Client: The target is a SpoVT-AbrB domain-containing protein from Bacillaceae: MVIFTGKTYKNDKGYLYIPVTWREEFNLRSGKVVGIDYKNDCLVIDSKPSREYKQKIDSKGNLTIPLDLREKLHSNNFHIIIEQLEERIILAPILD

The starting nanobody, numbered sequentially along its chain, is: EVQLVESGGGVVQPGRSLRLSCAASGFTFSDDNMHWVRQAPGKGLEWIGNIDSGGSTEYNPSLKSLVTISRDDSTNTLYLQMNSLRAEDTAIYYCARQANDDEYGSGRKGTTFSWGKGTLVTVSS

Co-folded model of the target and the binder:
């Protein structure tokens, strides 16, 4: 199931807040390491061990997006989309 | 280049019906799941529904009786039929493409999304 959260990621901020509902469902507590890949102007975030980047979720539920990934992105604003069965977060660019 | 161009929006009176179109290019339209999503002024995105490559549909339960999604793979066009329009249906309506990516051993699941720029529907008496 794909869920459009209605929340956005802003690349000039560089922090992704993961809503509590999804952190609880996916067991993404503070200190959990997640993987991040760049694909087709999107960021793909899950616990798959083969992802190129690894980042920890901080005590407030934020995930810092690495600078070199941020530099690959062509948009500043991204929809936060959940792929529920895959336990995955997708940041998909909003066209200006 | 992936392009999605929505059309058919405009000002419409309450109680009327409206059909929106989304013209797709730059990918194999017949392989991908397609979605309709809307954003009312000052609100977040609301998912309307999807249609998979086999023509099977899913809908937001709150909208299911009011909307119908269809696709025409011969013209690379996605459609949204909306009936009994209400003022709260005023929104920008977007089509979204969910890329068919086999990374996870399923041809139906994608990891990336592309969006159109949207078409505005204003329901006003």
């Amino acid at each position: 199931m794909v869920i459009f959260t209605g929340k956005t990621y802003k690349n000039d901020k560089g922090y992704l807040y993961i809503p509590v509902t999804w952190r609880e469902e996916f067991n993404l507590r503070s200190g959990k390491v997640v993987g991040i890949d760049y694909k087709n102007d999107c960021l793909v975030i899950d616990s798959k061990p083969s992802r190129e980047y690894k980042q920890k979720i901080d005590s407030k539920g934020n995930l810092t997006i690495p600078l070199d990934l941020r530099e690959k992105l062509h948009s500043n604003n991204f929809h936060i989309i959940i792929e529920q069965l895959e336990e995955r977060i997708i940041l998909a660019p909003i066209l200006d | 280049e992936v392009q999605l161009v929505e059309s058919g929006g405009g000002v419409v009176q309450p109680g009327r019906s409206l059909r929106l179109s989304c013209a797709a290019s730059g990918f194999t339209f017949s392989d991908d799941n397609m979605h309709w999503v809307r954003q009312a002024p000052g609100k977040g995105l609301e998912w309307i529904g999807n249609i998979d490559s086999g023509g099977s549909t899913e809908y937001n339960p709150s909208l299911k009786s009011l909307v119908t999604i269809s696709r025409d793979d011969s013209t690379n066009t996605l459609y949204l039929q909306m009936n009994s329009l209400r003022a709260e249906d005023t929104a920008i309506y977007y089509c979204a493409r969910q890329a068919n990516d086999d990374e996870y051993g399923s041809g139906r699941k994608g990891t990336t999304f592309s969006w159109g720029k949207g078409t505005l529907v204003t329901v006003s008496s």

Consultant: Every structure and outcome here is a prediction, with no measurement behind it.

Client: What does G110I do in the binder's CDR3 loop?

Consultant: Computed binding goes up sharply. Gly110 only grazes target Glu83 and Arg88, whereas Ile110 rests against target Lys39 and Val44, probably giving their nonpolar carbons cover that glycine cannot. Binder Thr111 also gains contact with target Ile90, while binder Thr112 and Trp115 hydrogen-bond to target Asn40 and the Pro93 backbone, respectively. This becomes the current lead.

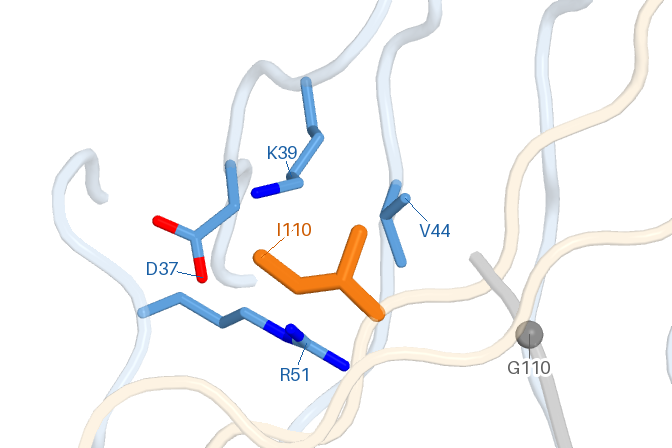
G110I near target Lys39 and Val44, with the old residue gray, the new one orange and target residues blue. The close-ups each come from a single predicted structure, whose polar contacts are dashed; only those that persist from model to model count as bonds in the text.

Client: And G107Y+R108K, in the same loop?

Consultant: Predicted binding is essentially unchanged, so neither is kept. Tyr107 adds contact with target Ser50, to no evident net benefit. Lys108 preserves arginine's positive charge, its salt bridge to target Asp37 and its contact with Ser50.

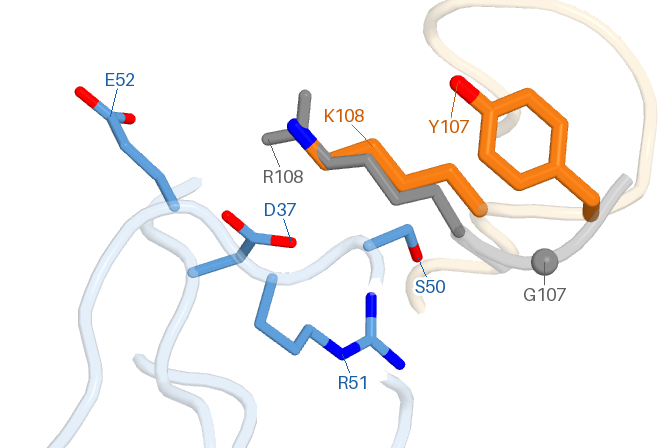
G107Y+R108K beside target Asp37, Ser50 and Arg51.

Client: What about H35I+T112F, spanning CDR1 and CDR3?

Consultant: Computed binding goes down steeply. In the current lead, His35 lies against target Phe4, and Thr112 fits against target Lys39, Asn40 and Cys42. The variant has no reliable placement. Phenylalanine may be too bulky for threonine's site, but either change could be responsible.

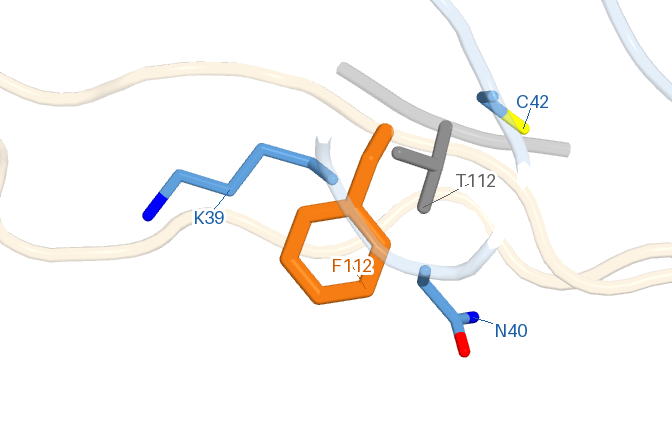
T112F among target Lys39, Asn40 and Cys42.

Client: How does H35Y+E103N fare?

Consultant: Predicted binding stays about level, and the current lead stands. Tyr35 offers target Phe4 a ring, as histidine does. In CDR3, neutral Asn103 gives up glutamate's salt bridge to target Lys39, suggesting that the bridge is dispensable unless tyrosine compensates.

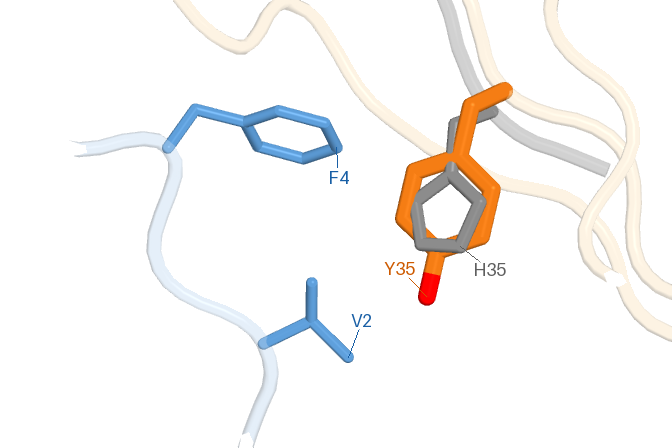
H35Y next to target Val2 and Phe4.

Client: What comes of R108T+T111I?

Consultant: Predicted binding is greatly reduced. Thr108 loses arginine's contacts with target Asp37 and Ser50 and merely brushes Lys48. Ile111 still touches target Glu83 and Ile90, but lacks the hydroxyl that bonds to Glu83. Either loss could matter, and other shifts, including binder Glu103 switching from target Lys39 to Arg51, do not rescue the pair.

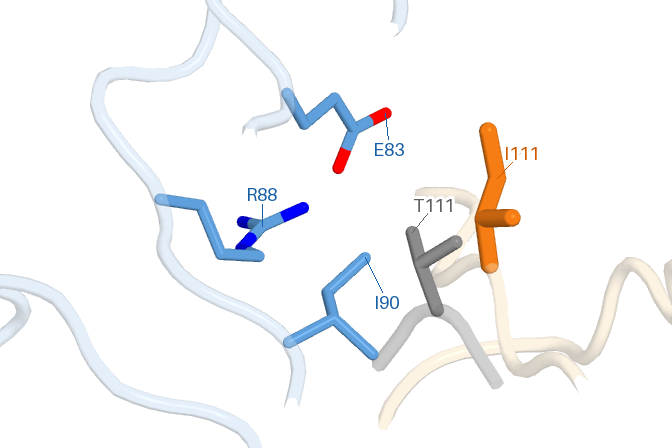
T111I with target Glu83, Arg88 and Ile90.

Client: And H35Y+F113M?

Consultant: Computed binding goes far down, with no dependable bound arrangement. The current lead's Phe113, in CDR3, sits in a hydrophobic patch on the target's strands, made of Val2, Phe4, Ile81 and Ile90. Since Tyr35 is tolerated alongside E103N, swapping the rigid ring at 113 for flexible methionine is the likelier cause.

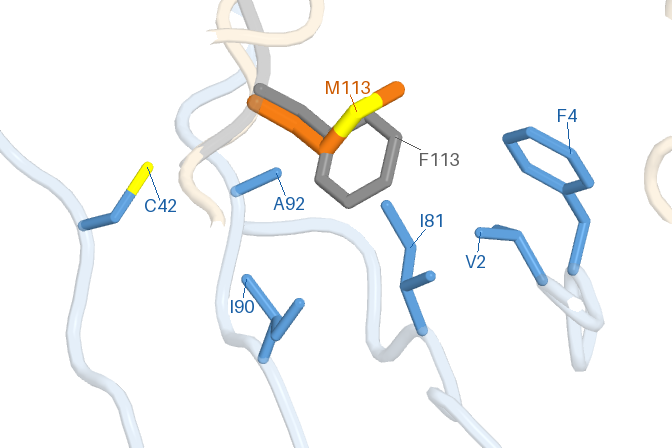
F113M amid target Val2, Phe4, Ile81 and Ile90.

Client: What does R108P do?

Consultant: It reduces predicted binding. Pro108 touches target Ser50 and Arg51 but cannot form arginine's salt bridge to Asp37. In this version of the loop, the new packing apparently does not repay that loss.

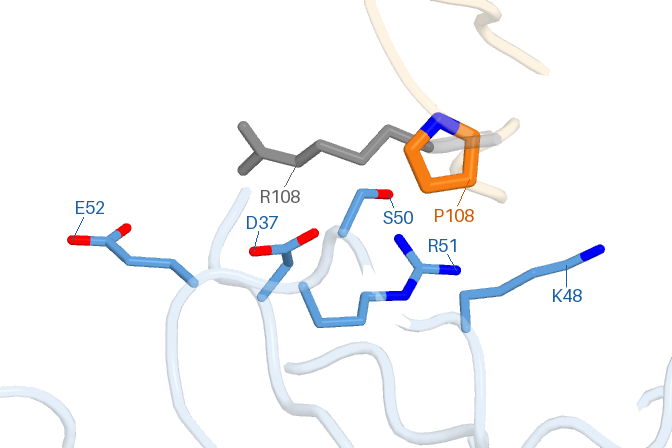
R108P near target Asp37, Ser50 and Arg51.

Client: How about T112Y?

Consultant: Computed binding goes down heavily from this single change. Threonine's fit against target Lys39, Asn40 and Cys42 gives way to a complex too uncertain to interpret. Together with the step containing T112F, this suggests that the site has little room for an aromatic ring.

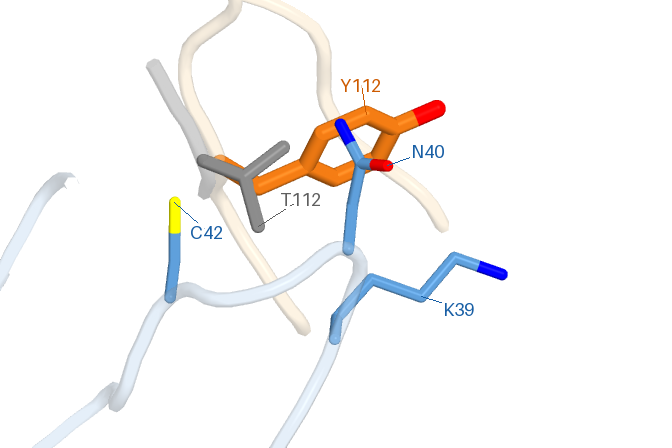
T112Y beside target Lys39, Asn40 and Cys42.

Client: What happens with H35L+E103Q?

Consultant: Predicted binding is much reduced, and the binder cannot be placed with confidence. The changes remove a ring beside target Phe4 and a charge paired with target Lys39. Losing that charge is tolerated in H35Y+E103N, so suspicion falls more on Leu35.

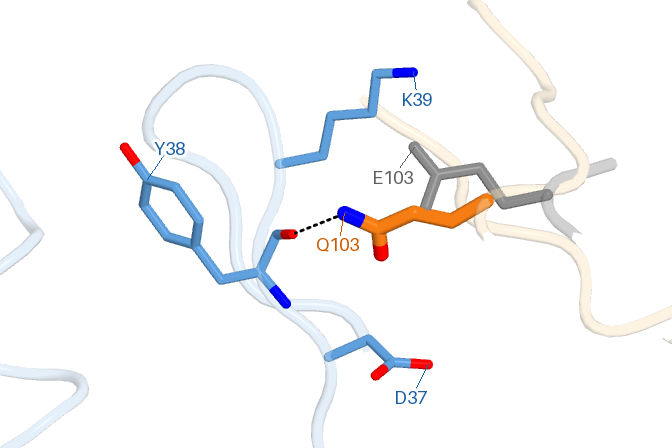
E103Q near target Asp37, Tyr38 and Lys39.

Client: And H35R+N100T?

Consultant: Computed binding goes down a long way, leaving no trustworthy geometry. Asn100 in CDR3 has no stable target contact to lose, though it could shape the loop. Long, charged arginine may suit target Phe4 less well than histidine does, but the pair leaves the cause open.

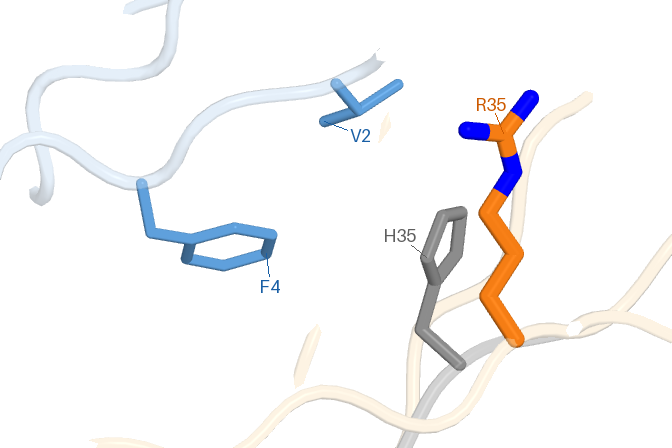
H35R alongside target Val2 and Phe4.

Client: What is the result of H35F+F113W?

Consultant: Predicted binding is reduced. Phe35 reaches target Val2 as well as Phe4. Trp113 keeps the hydrophobic patch and adds target Ala92 and a hydrogen bond to Glu83. However, binder Thr111 leaves target Ile90, and binder Thr112 and Trp115 lose their hydrogen bonds. The larger rings may gain contacts at their neighbours' expense.

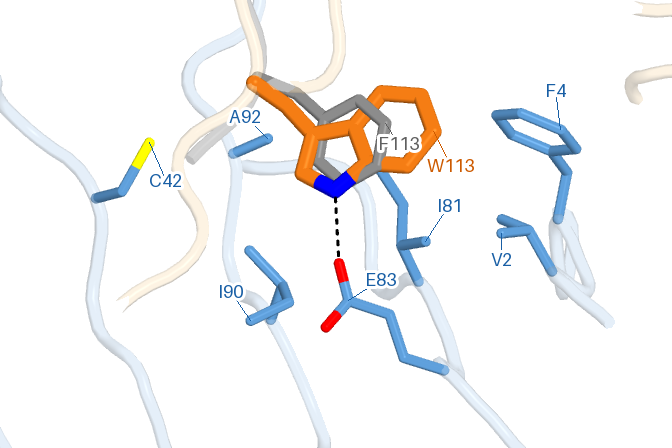
F113W with target Phe4, Ile81, Glu83 and Ala92.

Client: Where does E103Q+K109P take the design?

Consultant: Computed binding goes up, and both changes enter the current lead. Pro109 retains lysine's backbone hydrogen bond to target Arg51 and adds contact with target Lys48. Gln103 drops the salt bridge to target Lys39, and binder Thr112 loses its bond to target Asn40. Proline may help by stiffening CDR3 or removing a positive charge near basic target residues, though its share is not isolated.

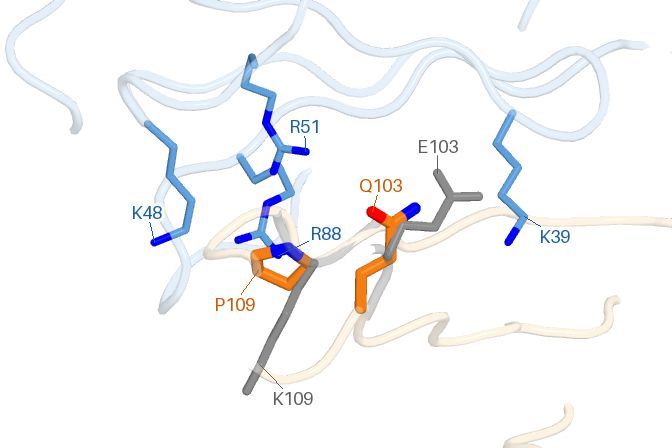
E103Q+K109P near target Lys39, Lys48 and Arg51.

Client: What about D101E+P109V?

Consultant: This pair reduces predicted binding. Glu101 in CDR3 keeps aspartate's salt bridge to target Lys39. Val109 holds the backbone bond to target Arg51 but loses Lys48. Binder Gly107 also loses its backbone bond to target Ser50, and binder Arg108 comes near the like-charged target Arg51, hinting that the loop settles less favorably.

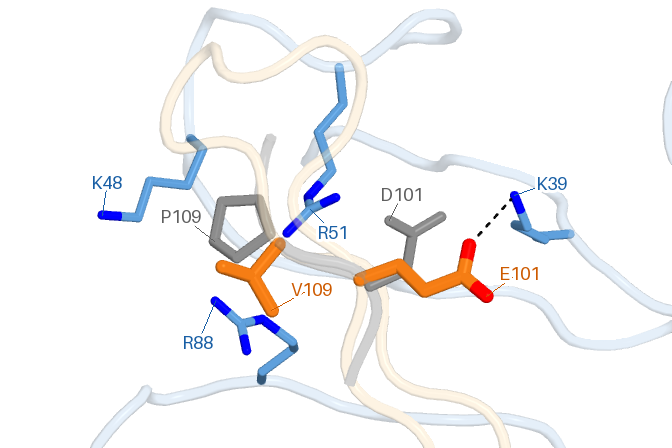
D101E+P109V beside target Lys39, Lys48 and Arg51.

Client: How does N33K+R108P turn out?

Consultant: Predicted binding is improved, making this the current lead. Position 33 in CDR1 has no steady target contact before or after. Pro108 gives up the bridge to target Asp37 and lies along target Lys48, Ser50 and Arg51, while binder Pro109 lets go of Lys48. R108P alone is unfavorable in the earlier loop, so the difference may come from Lys33 or from having Pro109 and Gln103 present. The contacts do not settle which.

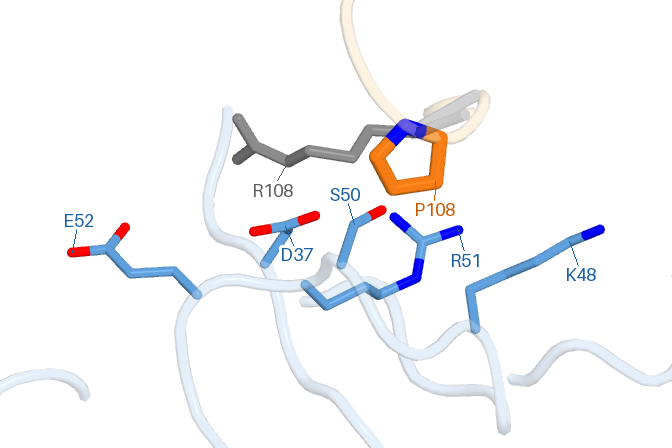
R108P with target Asp37, Lys48, Ser50 and Arg51.

Client: And S53T+S106N, in CDR2 and CDR3?

Consultant: Computed binding goes down sharply, and no convincing complex emerges. Neither serine has a steady partner on the target, so contacts offer no explanation.

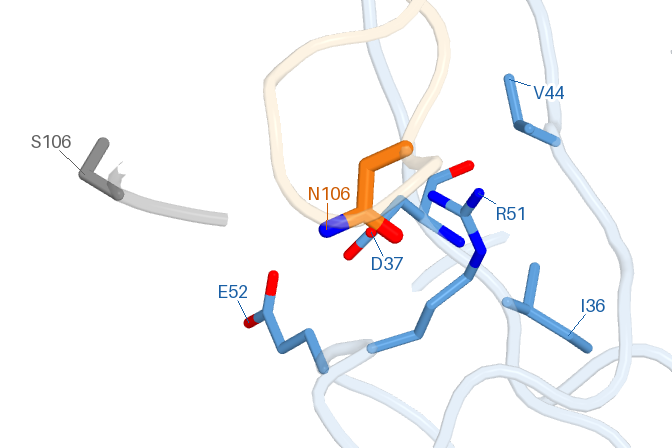
S106N laid onto the earlier design's pose, near target Asp37, Val44 and Arg51.

Client: What does S106N do alone?

Consultant: It is enough to reduce predicted binding greatly. Asn106, like serine, makes no lasting target contact, yet the binder shifts and its Pro108 loses target Lys48 and Ser50. Serine may support the loop shape that presents those contacts.

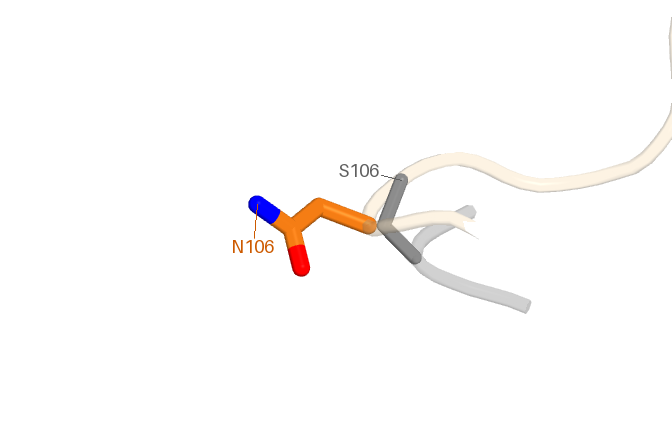
S106N, with no target residue close enough to be drawn.

Client: What follows from P109Y+T111Y?

Consultant: Predicted binding is strongly reduced, and the new contacts cannot be read reliably. In the current lead, the Pro109 backbone bonds to target Arg51, while Thr111 bonds to target Glu83 and touches Ile90. Tyrosines could loosen the loop at 109 or crowd the site at 111.

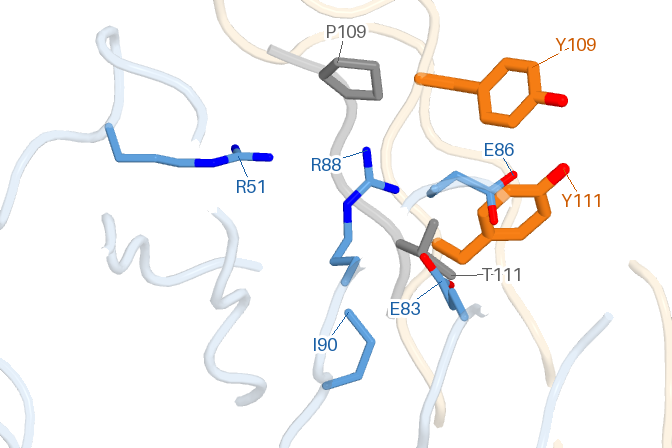
P109Y+T111Y near target Arg51, Glu83 and Ile90.

Client: How about N100L+P108M?

Consultant: Computed binding goes down markedly. Leu100 loses only a glancing contact with target Glu83, and Met108 touches target Lys48, Ser50 and Arg51 just as proline does. Contacts explain little here, although either change might alter the loop's preferred shape.

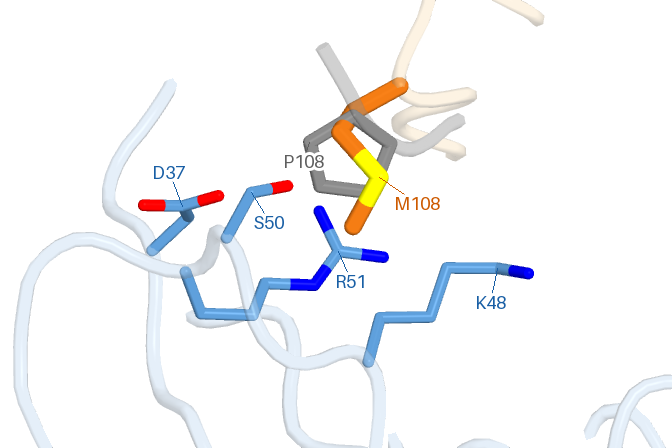
P108M beside target Lys48, Ser50 and Arg51.

Client: And P109W+T111W?

Consultant: Predicted binding is severely reduced, with no credible placement. As with the tyrosines, large rings replace a constraining proline near target Arg51 and a small hydrogen-bond donor at target Glu83. Excess bulk is a plausible cause, at either position or both.

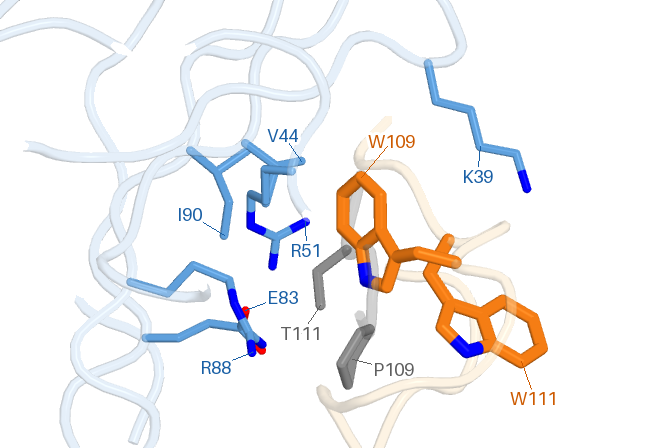
P109W+T111W laid onto the earlier design's pose, near target Arg51, Glu83 and Ile90.

Client: Which design is best overall?

Consultant: The one carrying N33K+E103Q+R108P+K109P+G110I. Its predicted binding is greatly improved over the start, with moderate confidence in the modelled interface. Its sequence is: EVQLVESGGGVVQPGRSLRLSCAASGFTFSDDKMHWVRQAPGKGLEWIGNIDSGGSTEYNPSLKSLVTISRDDSTNTLYLQMNSLRAEDTAIYYCARQANDDQYGSGPPITTFSWGKGTLVTVSS

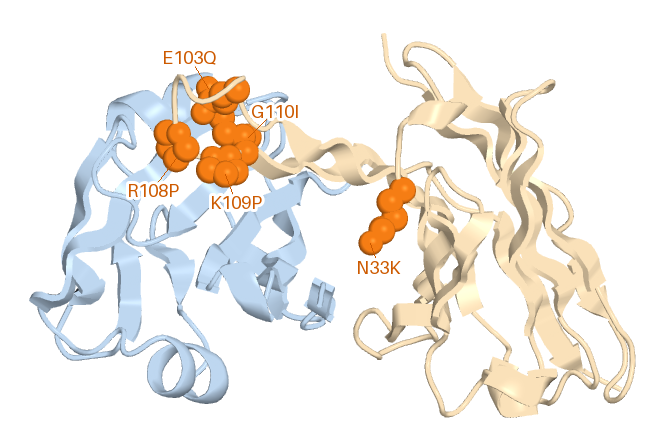
The final complex, with the target pale blue, the binder pale orange and side chains that differ from the start as orange spheres.

Client: What does this target want from a binder?

Consultant: The predictions favor hydrophobic and aromatic cover for its strands. Binder Phe113 and Trp115 share target Phe4 and Ile81, framework Val37 and Trp47 add to the cover on Phe4, and binder Leu45 meets target His79. Histidine, or perhaps tyrosine, suits binder position 35.

In CDR3, the clearest gain is nonpolar Ile110 against target Lys39, which also pairs with binder Asp101. Small threonines suit 111 and 112, facing target Glu83 and Asn40, respectively. Prolines at 108 and 109 are favored along the target loop around Arg51, though only as part of the combination seen here, and a negative charge at 103 appears optional.

The predictions argue against aromatic bulk at 112 and against asparagine at 106, even though that position has no steady contact. Less directly, paired changes caution against large rings at 109 and 111, losing the ring at 35, and replacing Phe113.